Designing a minibinder against a GYD domain-containing protein

The target is a GYD domain-containing protein from Planctomycetota.

Target sequence: MVRYLVLLKFTDQGIRNVADSIDRATAFRKAARDKGAEVEAHFWTLGAYDGVFILRAPDEATAAGLVLGLGHTASVSTNMLRAFDEAEFEEVLGHAT

Starting binder: DEELDQRTVDIVAEAVQEKGSLTEEEAIEAVEEKLGDEGNEESVISLAVEILDTYNEFVEENQ

Here is the predicted structure of the unmutated complex.
Amino acid sequence: MVRYLVLLKFTDQGIRNVADSIDRATAFRKAARDKGAEVEAHFWTLGAYDGVFILRAPDEATAAGLVLGLGHTASVSTNMLRAFDEAEFEEVLGHAT
Amino acid sequence: DEELDQRTVDIVAEAVQEKGSLTEEEAIEAVEEKLGDEGNEESVISLAVEILDTYNEFVEENQ
Repeated sequence: MVRYLVLLKFTDQGIRNVADSIDRATAFRKAARDKGAEVEAHFWTLGAYDGVFILRAPDEATAAGLVLGLGHTASVSTNMLRAFDEAEFEEVLGHAT
Repeated sequence: DEELDQRTVDIVAEAVQEKGSLTEEEAIEAVEEKLGDEGNEESVISLAVEILDTYNEFVEENQ
């Protein structure tokens, strides 16, 4: 299992259709579950980004494919950050030394 | 290699966002161009192809 933090910005199209953003999030959550992934948390935000969610997936390809699929509607742009909890990050540090 | 996997994801994602869609050949080309010798590793090529497969399935199922 891998975890990603996904940062969202509404496109011009996404802003025009912002009323649909909750339904889009619900549809994405269902599509993620169908692929063995889970949205662990989702927030709509103000500031540099318009939203953020945490995705846990069986592998990197599943996560990336789902997030790219979300961007296909051209309602949001996405930026994926591979995330590590403390134990996972200790493992990453071990490989760096 | 988590770092290499992340770089692969970023390269494929950027290419898809830029072109709107991507063939397997285009994805392989993109990773080879950005990663050099590492872009020819079987694990990198397999990951790039699998990302596109998942993406295409999502798009097809959510039309």

All structures and binding effects here are computed estimates that only experiments could confirm.

1. Problem: True or false: E2P is predicted to make the starting design a weaker binder. Solution: False, it is predicted to bind more strongly. The starting design has no reliable placement on the target, whereas the mutant docks with P2, in its first helix, against target F84. Proline suits the start of a helix and may steady it. This mutant becomes the baseline, the best design so far, on which the next change is made.

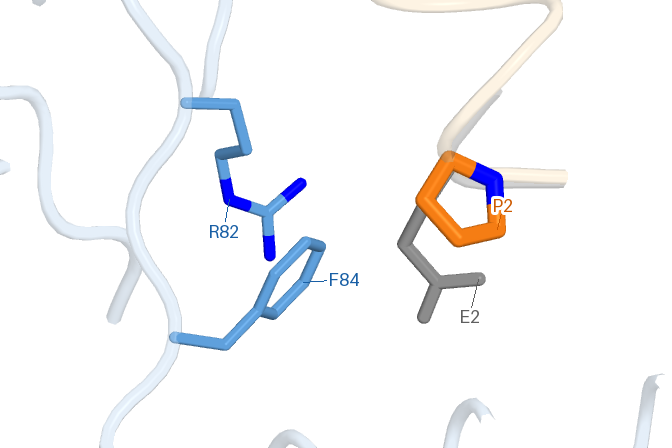
E2P near target R82 and F84, with the old side chain gray, the new one orange and target residues blue. Each close-up shows one of several predicted models, with close polar atoms joined by dashes; only those that persist from model to model count as bonds in the text.

2. Problem: Say we put T54V into the binder's third helix. Gain, loss, or no real change in predicted binding? Solution: Gain. Both side chains rest on target T62 and G65. Valine keeps threonine's branched shape but swaps its hydroxyl for a methyl, which probably suits a spot shielded from water. T54V joins the baseline.

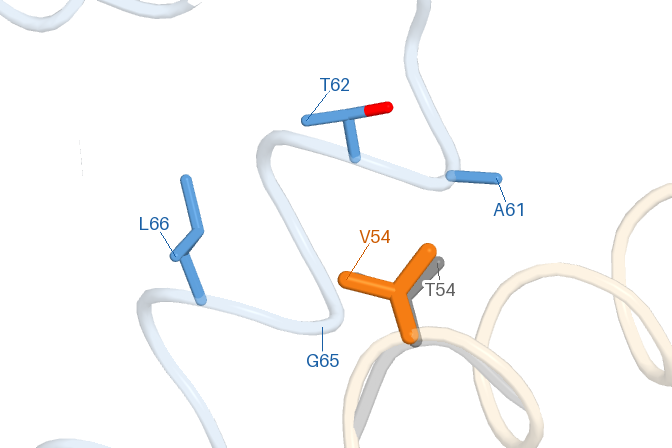
T54V beside target A61, T62, G65 and L66.

3. Problem: Is the L47K mutant expected to be a poorer binder than the baseline? Solution: Yes, far poorer. In the third helix, L47 lies against target E60 and A61. Lysine trades that packing for a salt bridge to E60, and an exposed charge pair is probably poor compensation for a nonpolar contact. L47 stays.

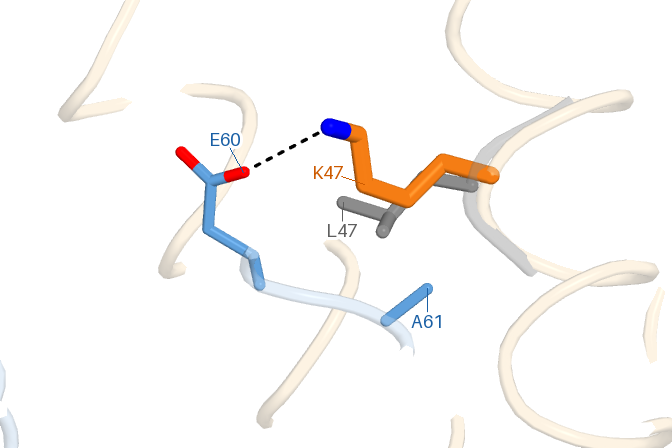
L47K beside target E60 and A61.

4. Problem: What's the predicted verdict on D5V, E14Q and E29A together? Solution: Neutral, with binding about the same. In the first helix, V5 packs on target E60 and removes the like-charge pairing that D5 had with it, but binder L47 loses its own contact with E60, so the effects may cancel. Positions 14 and 29 make no lasting target contact before or after. The baseline stands.

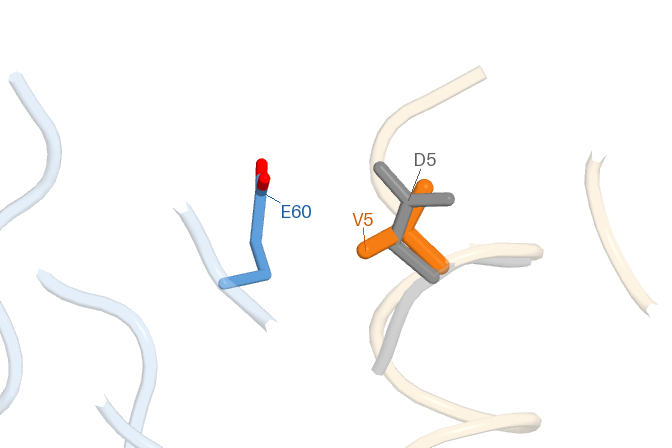
D5V beside target E60.

5. Problem: Could P2E, V9I and V54E together weaken the modelled interaction? Solution: Yes, they likely weaken it. E2 rests on target F84, which P2 now only grazes, and I9 adds target Y4 to V9's contact with A64. However, E54 shifts from target T62 and G65 to A61 and T62, and binder Y55 leaves G65. A charge at the close-packed position 54 is a plausible culprit, though it is not tested alone. None of the changes is kept.

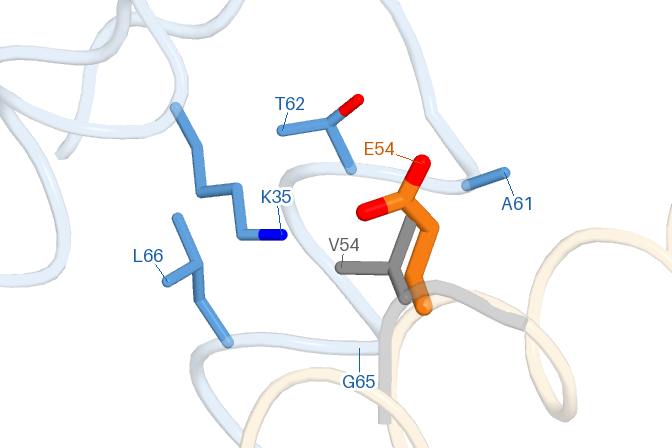
V54E among target K35, A61, T62, G65 and L66.

6. Problem: True or false: D5Y with V9L lowers predicted binding. Solution: True, it becomes weaker. Y5 replaces the like-charge pairing with packing on target E60, and L9 reaches target Y4 as well as A64. Both look helpful, so the contacts do not explain the loss. The baseline keeps D5 and V9.

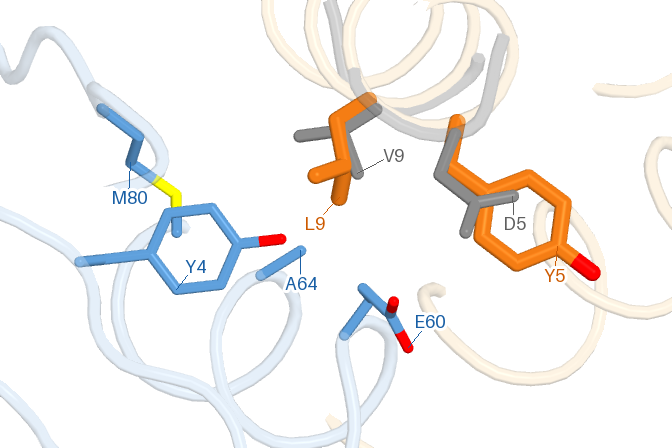
V9L and D5Y near target Y4, E60, A64 and M80.

7. Problem: Suppose the third helix carries L47V and E57D. Gain, loss, or no real change in computed binding? Solution: A large loss. V47 gives up target E60 and only brushes A61, while D57 preserves E57's packing and salt bridge with target K35. Elsewhere, binder V54 gains target L66 as F58 loses it, binder Q6 loses its hydrogen bond to the target M80 backbone, and binder E61 loses its bridge to K35. Binder E50 and E61 also come close to the like charges of target D59 and D34. The shorter side chains seem to unsettle the whole fit, and both are dropped.

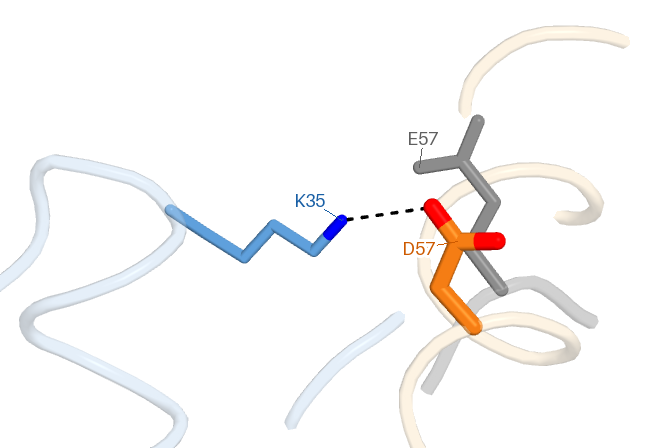
E57D beside target K35.

8. Problem: Is the mutant with E57A and V59A predicted to bind more poorly than the baseline? Solution: Yes, much more poorly. Binder E57 bridges to target K35 and V59 leans on target H72, but the mutant has no dependable docked position. Alanine removes the charge from one site and bulk from the other, and either could matter. The baseline is unchanged.

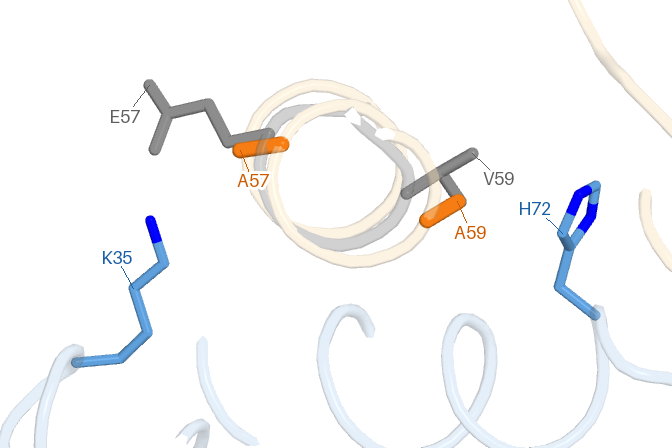
V59A and E57A near target K35 and H72.

9. Problem: What's the computed verdict on I51V with V54F? Solution: Strongly unfavourable, with much weaker binding. In the baseline, I51 covers target A61 and A64, and V54 covers T62 and G65. The mutant cannot be placed with confidence. Small target residues let helices approach closely, so phenylalanine may crowd the interface while valine at 51 underfills it. Neither is retained.

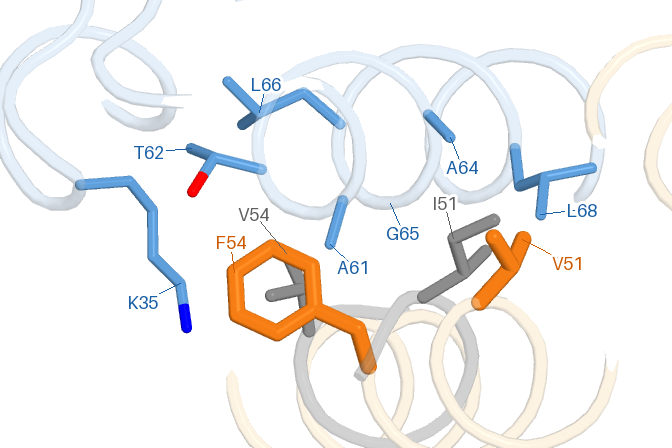
V54F and I51V near target A61, T62, A64 and G65.

10. Problem: Could V59A alone weaken the predicted interaction? Solution: Yes, it likely weakens it greatly. A59 still touches target H72, but binder E61 loses its salt bridge with target K35. Valine's extra bulk may help seat this end of the third helix. This change could by itself account for the loss in mutant 8, which leaves the cost of E57A unknown. V59 stays.

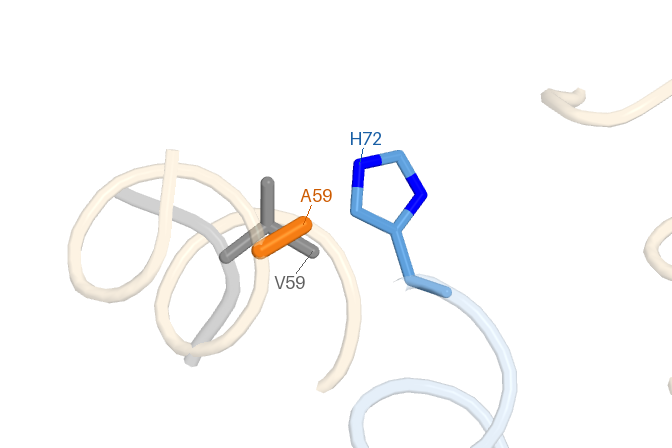
V59A beside target H72.

11. Problem: True or false: V54L, Y55H and F58L together are expected to weaken binding. Solution: True, and by a wide margin. The mutant finds no trustworthy binding position. In the baseline, V54 sits on target T62 and G65, Y55 lies along G65, L68, G69 and H72 and hydrogen-bonds to H72, and F58 covers F28, A31, L66 and G69. Broad aromatic rings probably fit over the exposed glycines better than their replacements do, but the blame cannot be divided. All three are discarded.

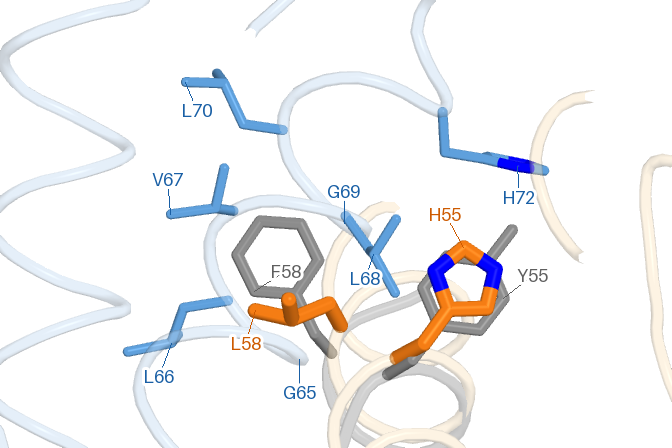
F58L and Y55H, laid onto the earlier design's pose, near target G65, L66, L68, G69 and H72.

12. Problem: Say we introduce F58S. Gain, loss, or no real change in modelled binding? Solution: Loss. Binder F58 spans target F28, A31, L66 and G69, whereas serine only skims G65 and G69. A small polar side chain presumably leaves this hydrophobic patch unfilled. The baseline retains F58.

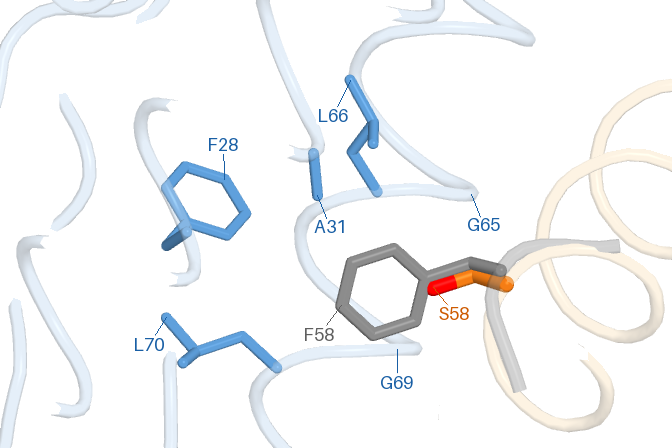
F58S near target F28, A31, G65, L66 and G69.

13. Problem: Is the L47P mutant a poorer predicted binder than the baseline? Solution: Yes, far poorer. Leucine's packing on target E60 and A61 gives way to a complex with no well-defined arrangement. Proline lacks leucine's reach and a backbone NH, so it may both remove a contact and distort the third helix. L47 remains.

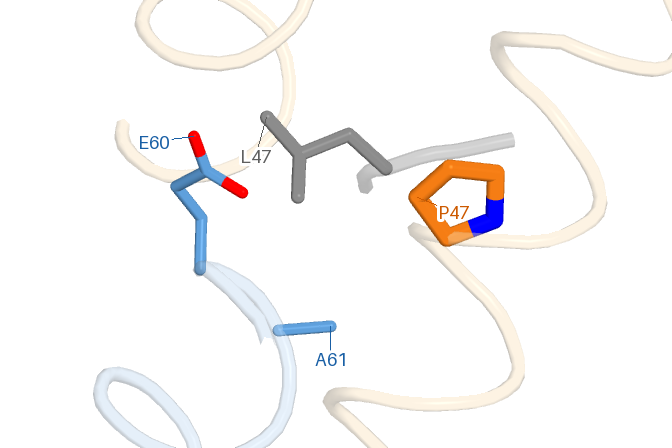
L47P near target E60 and A61.

14. Problem: What's the predicted verdict on V9I, E50R and F58Y? Solution: Favourable: binding improves. I9 adds target Y4 to the A64 contact. Where E50 just grazed target A61, R50 packs on it and forms a salt bridge with target D59. Y58 keeps phenylalanine's partners and adds target L70. Meanwhile, binder A13 loses target L68 and Y55 loses G65. A positive charge plausibly suits this acidic stretch of the target, but no change can be credited alone, and V9I also appears in the unsuccessful mutant 5. All three enter the baseline.

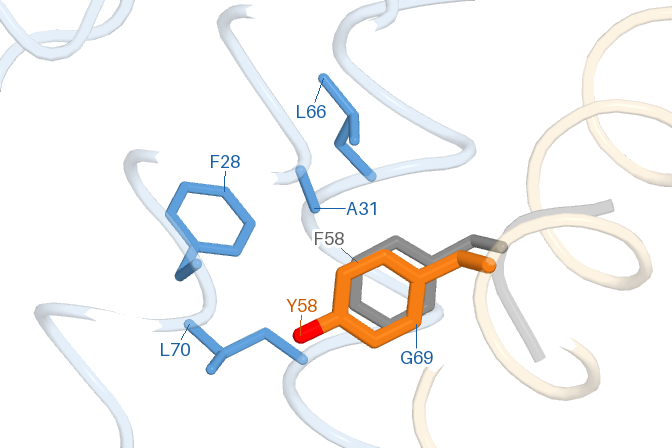
F58Y among target F28, A31, L66, G69 and L70.

15. Problem: Could I9Y with V59N weaken the computed interaction? Solution: Yes, it likely weakens it sharply. Y9 keeps target A64 but exchanges Y4 for M80, and N59 still meets target H72. The ring may be too bulky at 9, and polar asparagine may be a poor substitute at 59, already shown to be sensitive by V59A. The baseline holds.

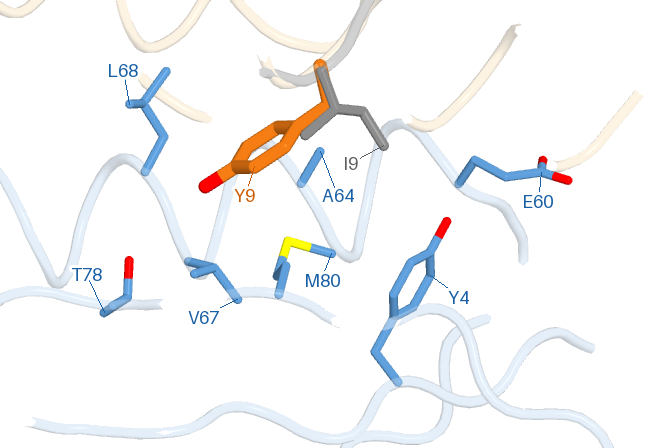
I9Y near target Y4, A64, L68 and M80.

16. Problem: True or false: V16L makes the design a weaker predicted binder. Solution: False, it becomes a stronger one. Both residues pack on target L68, but with leucine, binder A13 regains L68 and binder D5 packs on target E60. Leucine's longer reach and greater preference for helices may seat the first helix more snugly. V16L is carried forward.

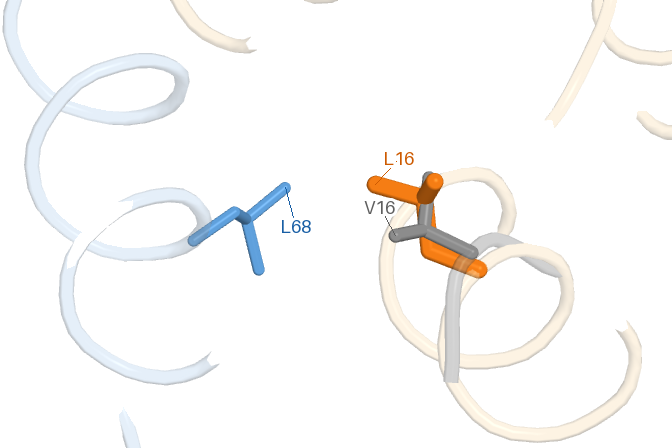
V16L beside target L68.

17. Problem: Suppose we combine I51V and V59S. Gain, loss, or no real change in expected binding? Solution: A large loss. V51 retains the contacts with target A61 and A64, but S59 makes only glancing contact with target H72. Binder D5 also stops packing on target E60, and I9 leaves Y4. Shrinking position 59 is a likely cause, given V59A, although I51V may contribute. Neither is adopted.

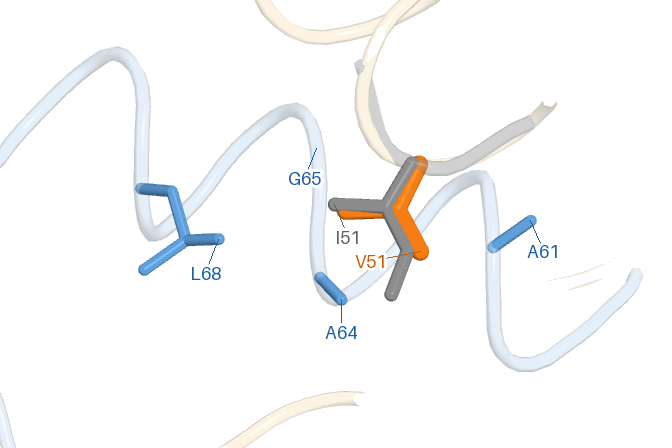
I51V near target A61, A64, G65 and L68.

18. Problem: Is the mutant with D10E and E24K predicted to be a poorer binder than the baseline? Solution: No, it is a better binder. Neither position, in the first and second helices respectively, has a persistent target contact before or after, so contacts do not explain the gain. Helix stability or overall charge might be involved. Both changes are kept.

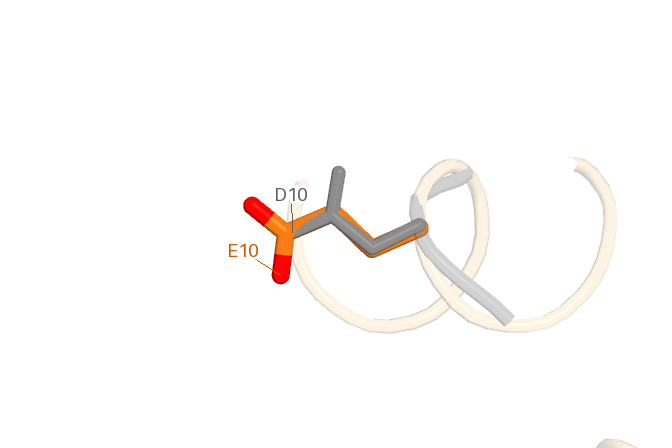
D10E, with no target residue close enough to be drawn.

Mutant 18 is the best design overall. It carries E2P, V9I, D10E, V16L, E24K, E50R, T54V and F58Y, has a confidently modelled interface, and is predicted to bind far better than the starting design.

Final binder: DPELDQRTIEIVAEALQEKGSLTKEEAIEAVEEKLGDEGNEESVISLAVRILDVYNEYVEENQ

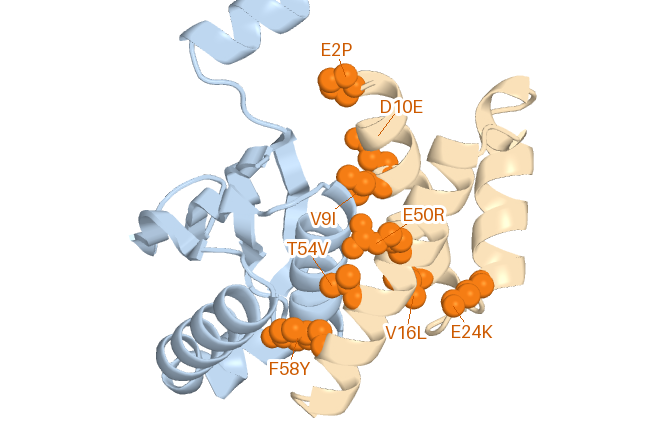
The final complex, with the target pale blue, the binder pale orange and side chains that differ from the start as orange spheres.

The predictions favor a binder whose third helix lies closely along the target helix running from E60 to H72. They favor leucine at binder 47 against target E60 and A61, valine at 54 over T62 and G65, an aromatic ring at 58 on the patch around F28, L66 and G69, and valine at 59 against H72. Binder I51 and Y55 fill out this face, while R50 and E57 pair with target D59 and K35 at its edges, though none of these is tested alone. In the first helix, the favored design has proline at 2 near target F84, Q6 hydrogen-bonded to the M80 backbone, I9 on Y4 and A64, and A13 and a leucine at 16 on L68.

The predictions argue against lysine or proline at binder 47 and against shrinking 58 or 59. Less certainly, since these come only in combinations, they discourage charge or extra bulk at 54, shorter side chains at 47 and 51, and tyrosine at 9. Overall they favor well-fitted nonpolar packing at the centre, and a new salt bridge does not appear to make up for losing it.